# Mutating a minibinder against copper resistance protein NlpE

The target was copper resistance protein NlpE from Bacteroidota.

Target sequence: MKTCFILGCALFGMAACKNNTSKNGASAAKDISGCYHFIHDKDTVFLHLTAAGKTVTGTLSYNYFEKDKSTGSIKGKLYGDTIIADYRFTSEGMESVRQVALLKKGDTLVEGYGDVTEQNGKMVFTNPDSLVYNNDNVLQRTDCP

Starting binder: GPGDIADYIKKLYRLVDYYFDKNYIRFRRRAEKNPRARRLFNLFLLFMKLYKKMFKKLIAAAQ

Co-folded model of the target and the binder:
Amino acid sequence: MKTCFILGCALFGMAACKNNTSKNGASAAKDISGCYHFIHDKDTVFLHLTAAGKTVTGTLSYNYFEKDKSTGSIKGKLYGDTIIADYRFTSEGMESVRQVALLKKGDTLVEGYGDVTEQNGKMVFTNPDSLVYNNDNVLQRTDCP
Amino acid sequence: GPGDIADYIKKLYRLVDYYFDKNYIRFRRRAEKNPRARRLFNLFLLFMKLYKKMFKKLIAAAQ
């Protein structure tokens, strides 16, 4: 009932019921480079991340069971333990650009979500400081193929 | 003009698709846990399927 469509619409994230704020000590983000994945049944996410100083680049693919594959590249910056990057991807034969946020939590990365708006053909977070980092799809470190 | 309408439809589609992705895993995990959530998830998937078909028709008509 409410979960189906309201979660679809409440996926605007605006009325976010919880903030999962994660803080960590003085962890250095120098070793953030590498490969990460999320696998649950037939849903997969794969990330190849390269950090050079505060500049972050890489590739990111989402392969959800009942959705078209989304695959593309990221380019952005590291802010402490948080990565904010532009994700340029193809899905449904259409190229798009949106921001993606990733929070380092130990050897894992957690994607952050929040309200977005379009700015110059790119979907950007309206308030990057209020993103919600959901623990349901944690990216675990893995070997690069 | 027609190009402006097609651009608007694409923007709307990208927005809806983002919010679908944002919550897809949570919905699917809930659906694994109980039958009521599974029925709601199936309706959510049907809605997204119909929405994608409508989007493709609207884009074709706007071009």

Every structure and binding outcome here was computed, and none was measured.

## R30A

The predicted affinity of the R30A variant came out even with that of the starting binder. Neither Arg30 nor its replacement, on the binder's first helix, held a steady contact with the target, so there was probably little to lose. The starting binder remained the parent sequence.

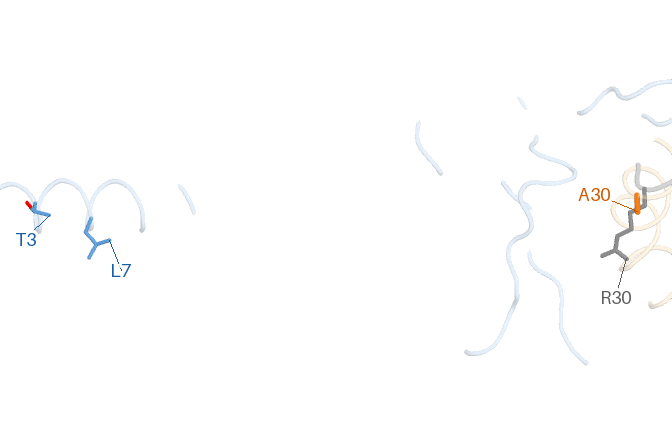
R30A is shown with target Thr3 and Leu7, with the old side chain gray, the new one orange and target residues blue. The close-ups each come from a single predicted structure, whose polar contacts are dashed; the text counts only contacts that most of the models share.

## R14M

R14M was predicted to impair binding and was dropped. On the first helix, Arg14 had rested against target Met94 and hydrogen-bonded to target Ser96 and the Glu95 backbone. Methionine lay against target Ser96 and Met123, but its side chain cannot donate hydrogen bonds, which suggested that packing alone served this site poorly.

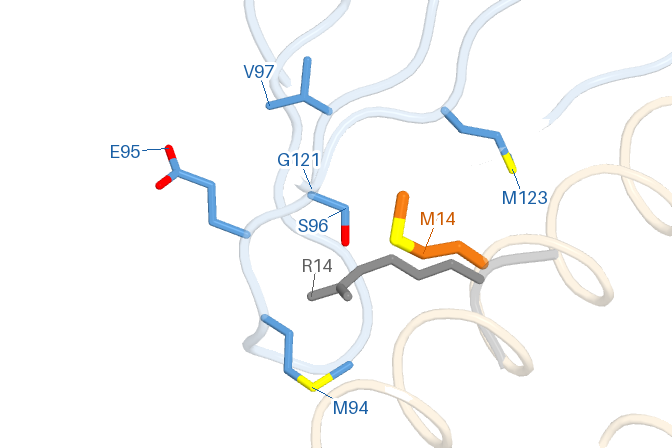
R14M is shown with target Met94, Glu95, Ser96 and Met123.

## D21S

Relative to the parent sequence, D21S made the modelled interaction stronger and was carried forward. Asp21, on the first helix, had formed a salt bridge with target Lys67, and serine hydrogen-bonded to that lysine instead. A small neutral group may have kept a polar contact while shedding water more cheaply than a carboxylate. Binder Tyr24 also settled against the same lysine.

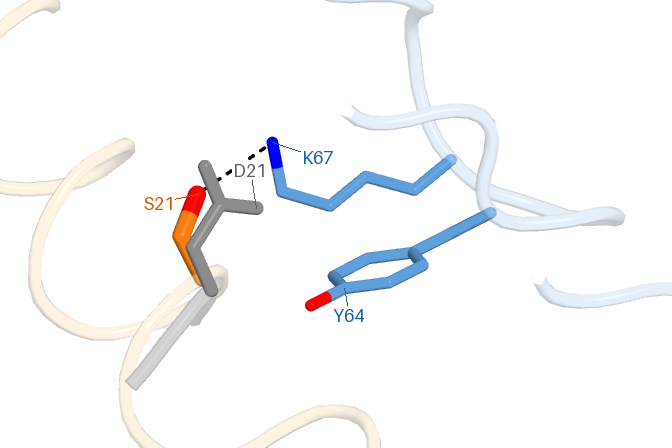
D21S is shown with target Tyr64 and Lys67.

## R14H/R29K/E32D

The R14H/R29K/E32D variant was expected to bind less tightly than the parent sequence and was discarded. His14 touched target Ser96 but lacked arginine's hydrogen bonds. Further along the first helix, Lys29 kept a bond to the target Asp136 backbone but lost that to target His40, which Asp32 now hardly reached. Shorter side chains plausibly cost polar contacts, though no single mutation could be blamed.

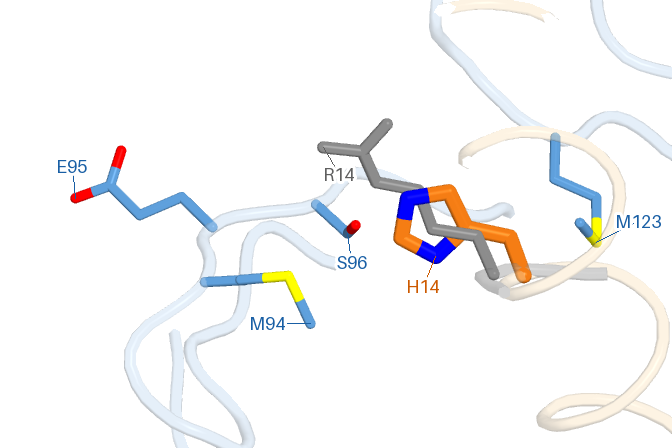
R14H is shown with target Met94, Glu95 and Ser96.

## K22E/F41R/M48K

The computed affinity of K22E/F41R/M48K fell far behind that of the parent sequence, which was retained. Glu22 still lay against target Tyr113. On the second helix, Arg41 made no lasting target contact, while Lys48 bonded to the target Glu66 backbone. Binder Tyr18, Tyr24 and Ile25 each lost some packing, so replacing hydrophobic residues with charges may have disturbed how the helices sat.

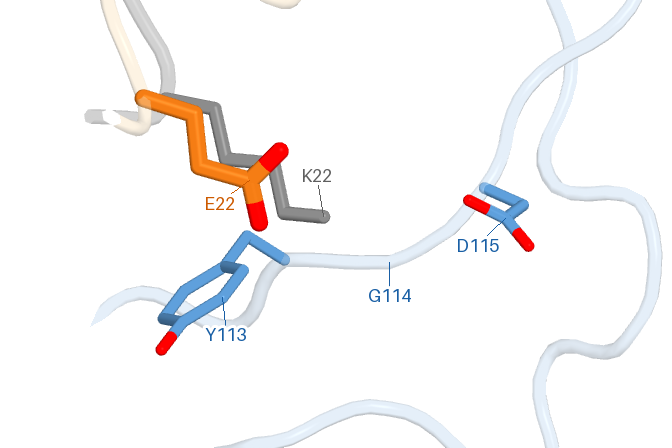
K22E is shown with target Tyr113, Gly114 and Asp115.

## K11N/D17E/R28K

K11N/D17E/R28K made no appreciable difference to predicted binding and was not kept. Asn11 touched target Glu118 without lysine's salt bridge. Glu17 still paired with target Lys67, and Lys28 with target Asp41 and Asp43, so conserving these first-helix charges may have been enough.

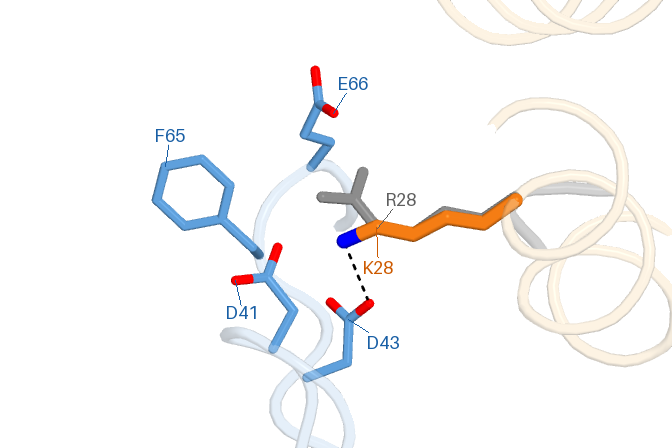
R28K is shown with target Asp41, Asp43 and Phe65.

## D17N/Y24F/R26L

D17N/Y24F/R26L left the modelled interaction neither stronger nor weaker, and the parent sequence stayed. Asn17 gave up the salt bridge to target Lys67, and Leu26 only grazed the target. Phe24 lay against target Tyr64 and Lys67 as tyrosine had, suggesting that the ring mattered more than its hydroxyl.

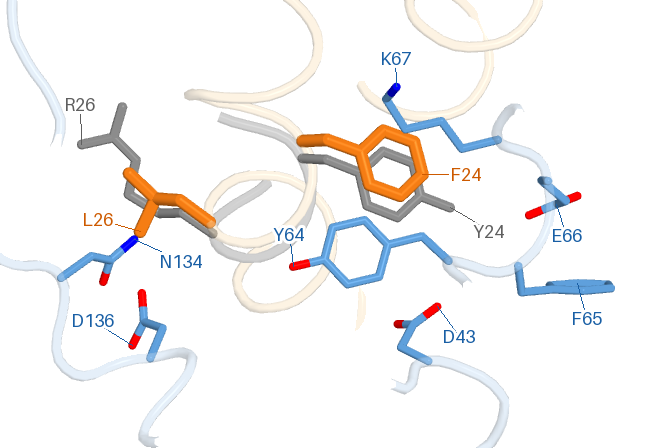
Y24F and R26L are shown with target Tyr64, Lys67, Asn134 and Asp136.

## Y18W/K22R/K56Y

The Y18W/K22R/K56Y variant was expected to bind far less tightly than the parent sequence and was rejected. Tyr18, on the first helix, had nestled among target Arg98, Tyr113, Val116 and Met123 and bonded to the target Gly114 backbone. Tryptophan retained only the Arg98 and Val116 contacts. Arg22 stayed on target Tyr113, while Tyr56 traded a salt bridge with target Glu92 for hydrogen bonding. A poor fit of the larger ring was a plausible cause, but was not tested alone.

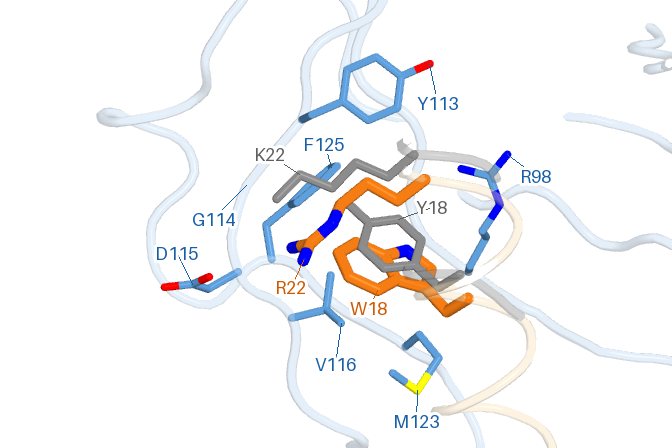
Y18W and K22R are shown with target Arg98, Tyr113, Gly114 and Val116.

## Y19F/I25L/K52A

In predicted affinity, Y19F/I25L/K52A came out level with the parent sequence and was set aside. Position 19 had no stable target contact with either ring. Leu25 preserved most of isoleucine's packing, including that on target Phe38 and Tyr64. Ala52 lost salt bridges to target Asp68 and Glu92, which were either dispensable or offset by new contacts elsewhere.

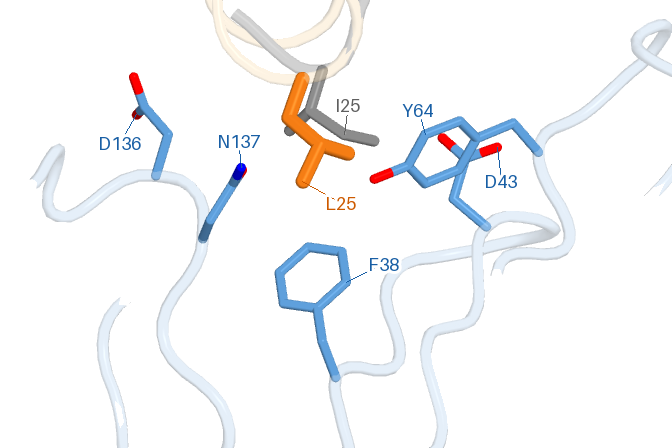
I25L is shown with target Phe38, Tyr64, Asp136 and Asn137.

## K56R

K56R was predicted to leave binding about the same and was not adopted. Lysine and arginine both formed a salt bridge from the second helix to target Glu92, so either positive group seemed adequate.

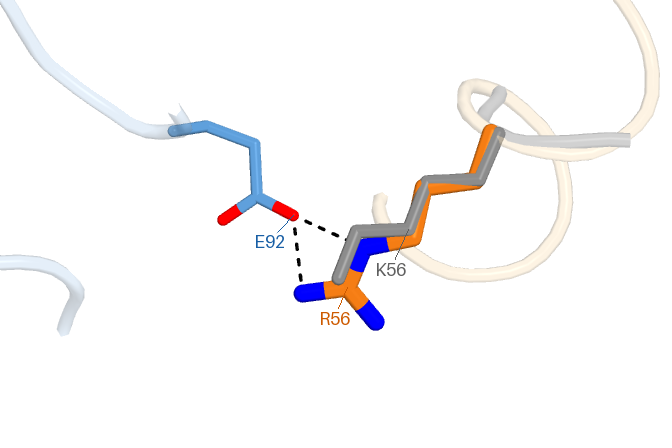
K56R is shown with target Glu92.

## S21H/I25P/F55L

S21H/I25P/F55L strengthened the modelled interaction, and this variant became the parent sequence. Whereas Ser21 had bonded to target Lys67, His21 set its ring against target Tyr62 and Tyr64 and hydrogen-bonded to target Arg98. Pro25 kept only target Asn137 from isoleucine's broad patch, and Leu55 lost phenylalanine's contact with target Met94. Histidine looked the likeliest contributor, although proline can bend a helix and the effects were not separated.

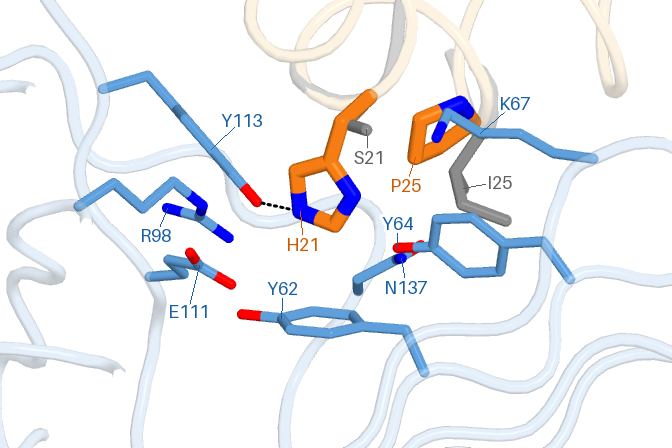
S21H and I25P are shown with target Tyr62, Tyr64, Arg98 and Asn137.

## Y18K/E32Y/K52I

The Y18K/E32Y/K52I variant was expected to bind much more weakly than the parent sequence and was dropped. Previously, Tyr18 had engaged target Gly114 and Val116, Glu32 had bonded to target His40, and Lys52 had paired with target Asp68. The variant could not be placed reliably on the target, so no new contacts were available to explain the loss.

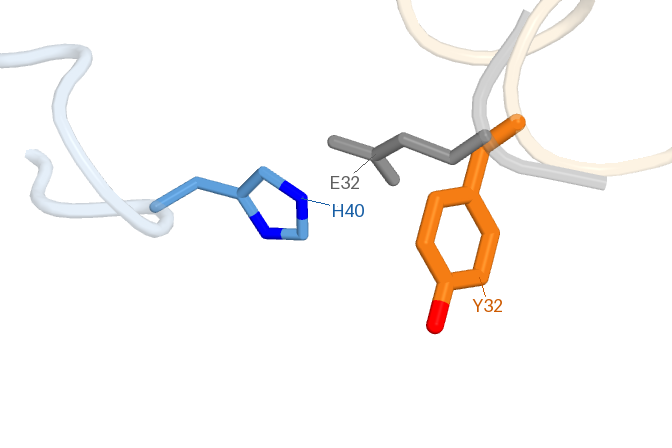
E32Y is shown with target His40, with the variant overlaid on the parent sequence's pose.

## K22S

The computed affinity of K22S roughly matched that of the parent sequence, which stayed in place. Serine touched target Tyr113 just as lysine had, suggesting that this contact needed neither length nor positive charge.

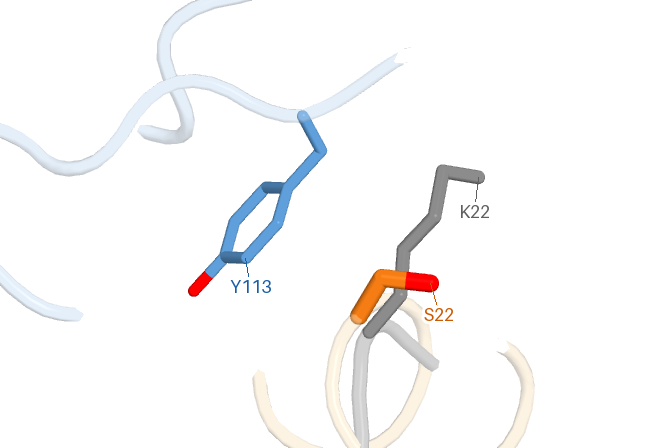
K22S is shown with target Tyr113.

## R14F/F20V/K56P

R14F/F20V/K56P was predicted to impair binding severely and was discarded. Phe14 spread over target Phe89, Met94, Glu95 and Ser96 without arginine's hydrogen bonds, and Val20 still touched target Lys67. Pro56 lost hold of target Glu92 and may also have distorted the second helix. The broader packing apparently did not compensate.

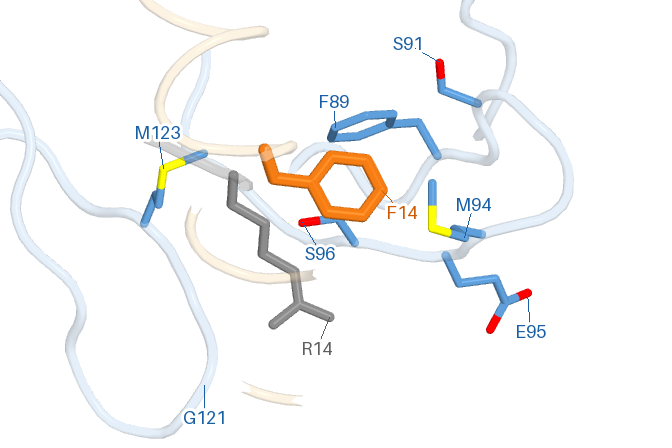
R14F is shown with target Phe89, Met94, Glu95 and Ser96.

## H21Y/K22S/R36E

Relative to the parent sequence, H21Y/K22S/R36E weakened the modelled interaction and was not kept. Tyr21 still lay against target Tyr62 and Tyr64 but lacked histidine's hydrogen bond to target Arg98. Because K22S alone had been neutral and binder position 36 sat outside the interface, the loss of histidine was the leading suspect.

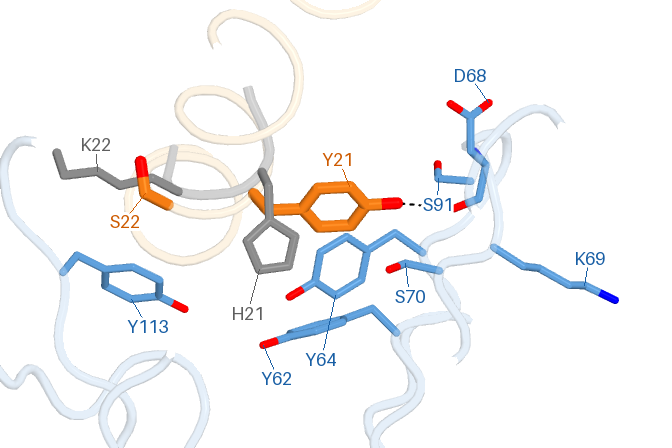
H21Y and K22S are shown with target Tyr62, Tyr64, Ser70 and Tyr113.

## H21S/K22A/K52E

The H21S/K22A/K52E variant was expected to bind less tightly, so the parent sequence stood. Ser21 lost the aromatic packing and merely brushed target Arg98, while Ala22 stayed on target Tyr113. Glu52 gained a salt bridge to target Lys67 but approached the like-charged target Glu92. The binder also shifted, further obscuring each mutation's share.

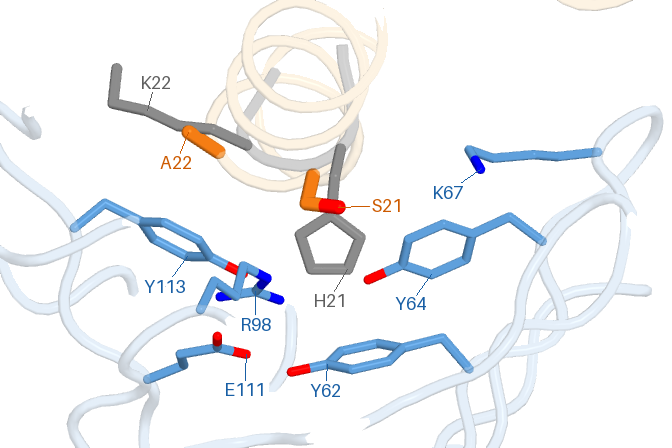
H21S and K22A are shown with target Tyr62, Tyr64, Arg98 and Tyr113.

## R14Q

The predicted affinity of R14Q came out even with the parent sequence, and the mutation was left behind. Glutamine gave up the bonds to target Glu95 and Ser96, instead bonding to the target Gly121 backbone and touching target Met123. Its polar amide may explain why it was tolerated where methionine, in an earlier background, was not.

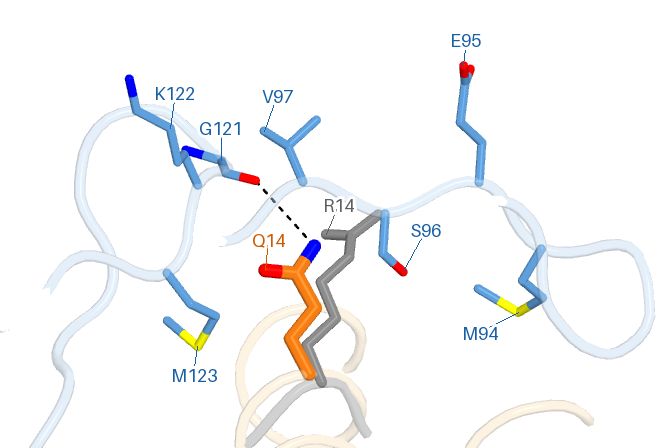
R14Q is shown with target Glu95, Ser96, Gly121 and Met123.

## M48R/K52L/K56R

M48R/K52L/K56R was predicted to improve binding and was carried forward. Met48 had made no steady target contact, whereas Arg48 reached from the second helix to bond with the target Phe65 backbone and lie along target Lys67. Leu52 removed a positive charge near that lysine, at the price of a salt bridge to target Asp68. Arg56 kept the pairing with target Glu92. Since K56R had earlier been neutral, the gain probably came from position 48, 52 or both.

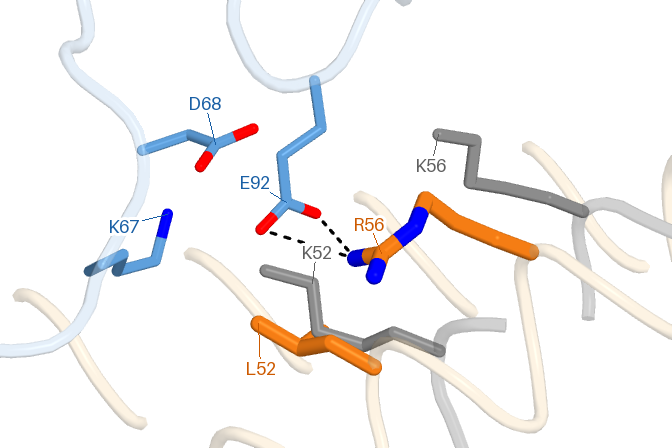
K52L and K56R are shown with target Lys67, Asp68 and Glu92.

## K10Y/R14Q/L15E

K10Y/R14Q/L15E made the modelled interaction neither stronger nor weaker than the parent sequence's and was not adopted. On the first helix, Tyr10 stayed against target Met94 and bonded to the target Glu95 backbone, perhaps replacing the bond lost with Arg14. Gln14 and Glu15 both touched target Met123.

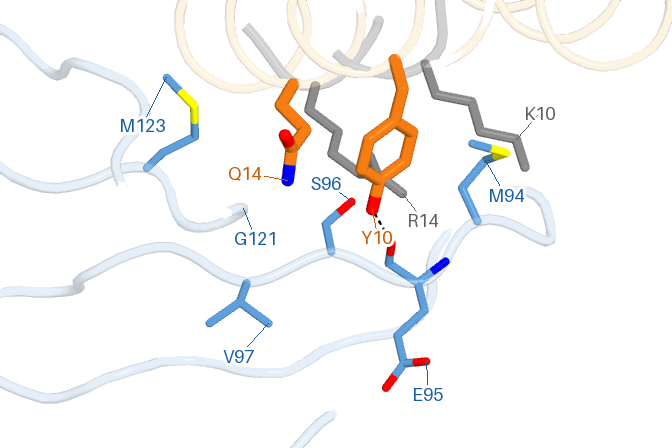
R14Q and K10Y are shown with target Met94, Glu95 and Met123.

## The final design and what NlpE wanted

The best design carried D21H/I25P/M48R/K52L/F55L/K56R. It was predicted to bind far better than the starting binder, with a confidently modelled interface.

Final sequence: GPGDIADYIKKLYRLVDYYFHKNYPRFRRRAEKNPRARRLFNLFLLFRKLYLKMLRKLIAAAQ

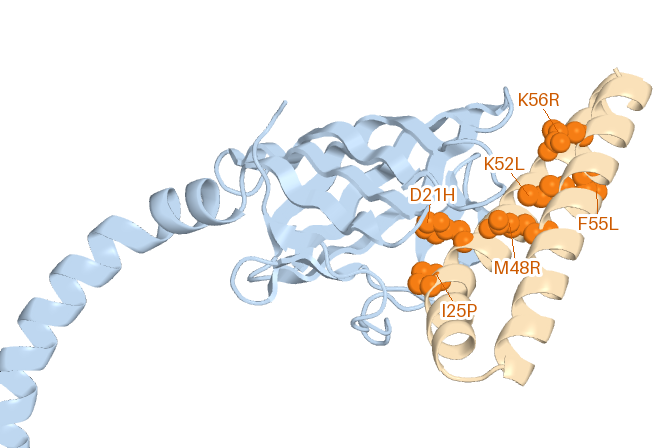
The final complex is shown with the target pale blue, the binder pale orange and side chains differing from the start as orange spheres.

The predictions favored a first helix that combined packing with hydrogen bonding. Tyr18 lay on target Arg98, Val116 and Met123 while bonding to the Gly114 backbone, and His21 met target Tyr62 and Tyr64 while bonding to Arg98 and Glu111. Position 14 suited a long polar side chain, arginine or glutamine. An aromatic ring at 24 and a positive charge at 28, facing target Tyr64 and Asp43 respectively, were present throughout, while position 22 tolerated serine.

On the second helix, the predictions favored Arg48 together with an uncharged residue at 52 near target Lys67, and lysine or arginine at 56 opposite target Glu92. They disfavored hydrophobic residues at 14. On the less direct evidence of combined mutations, they also argued against replacing Tyr18 or His21, removing the charge at 56, or introducing the K22E/F41R/M48K set.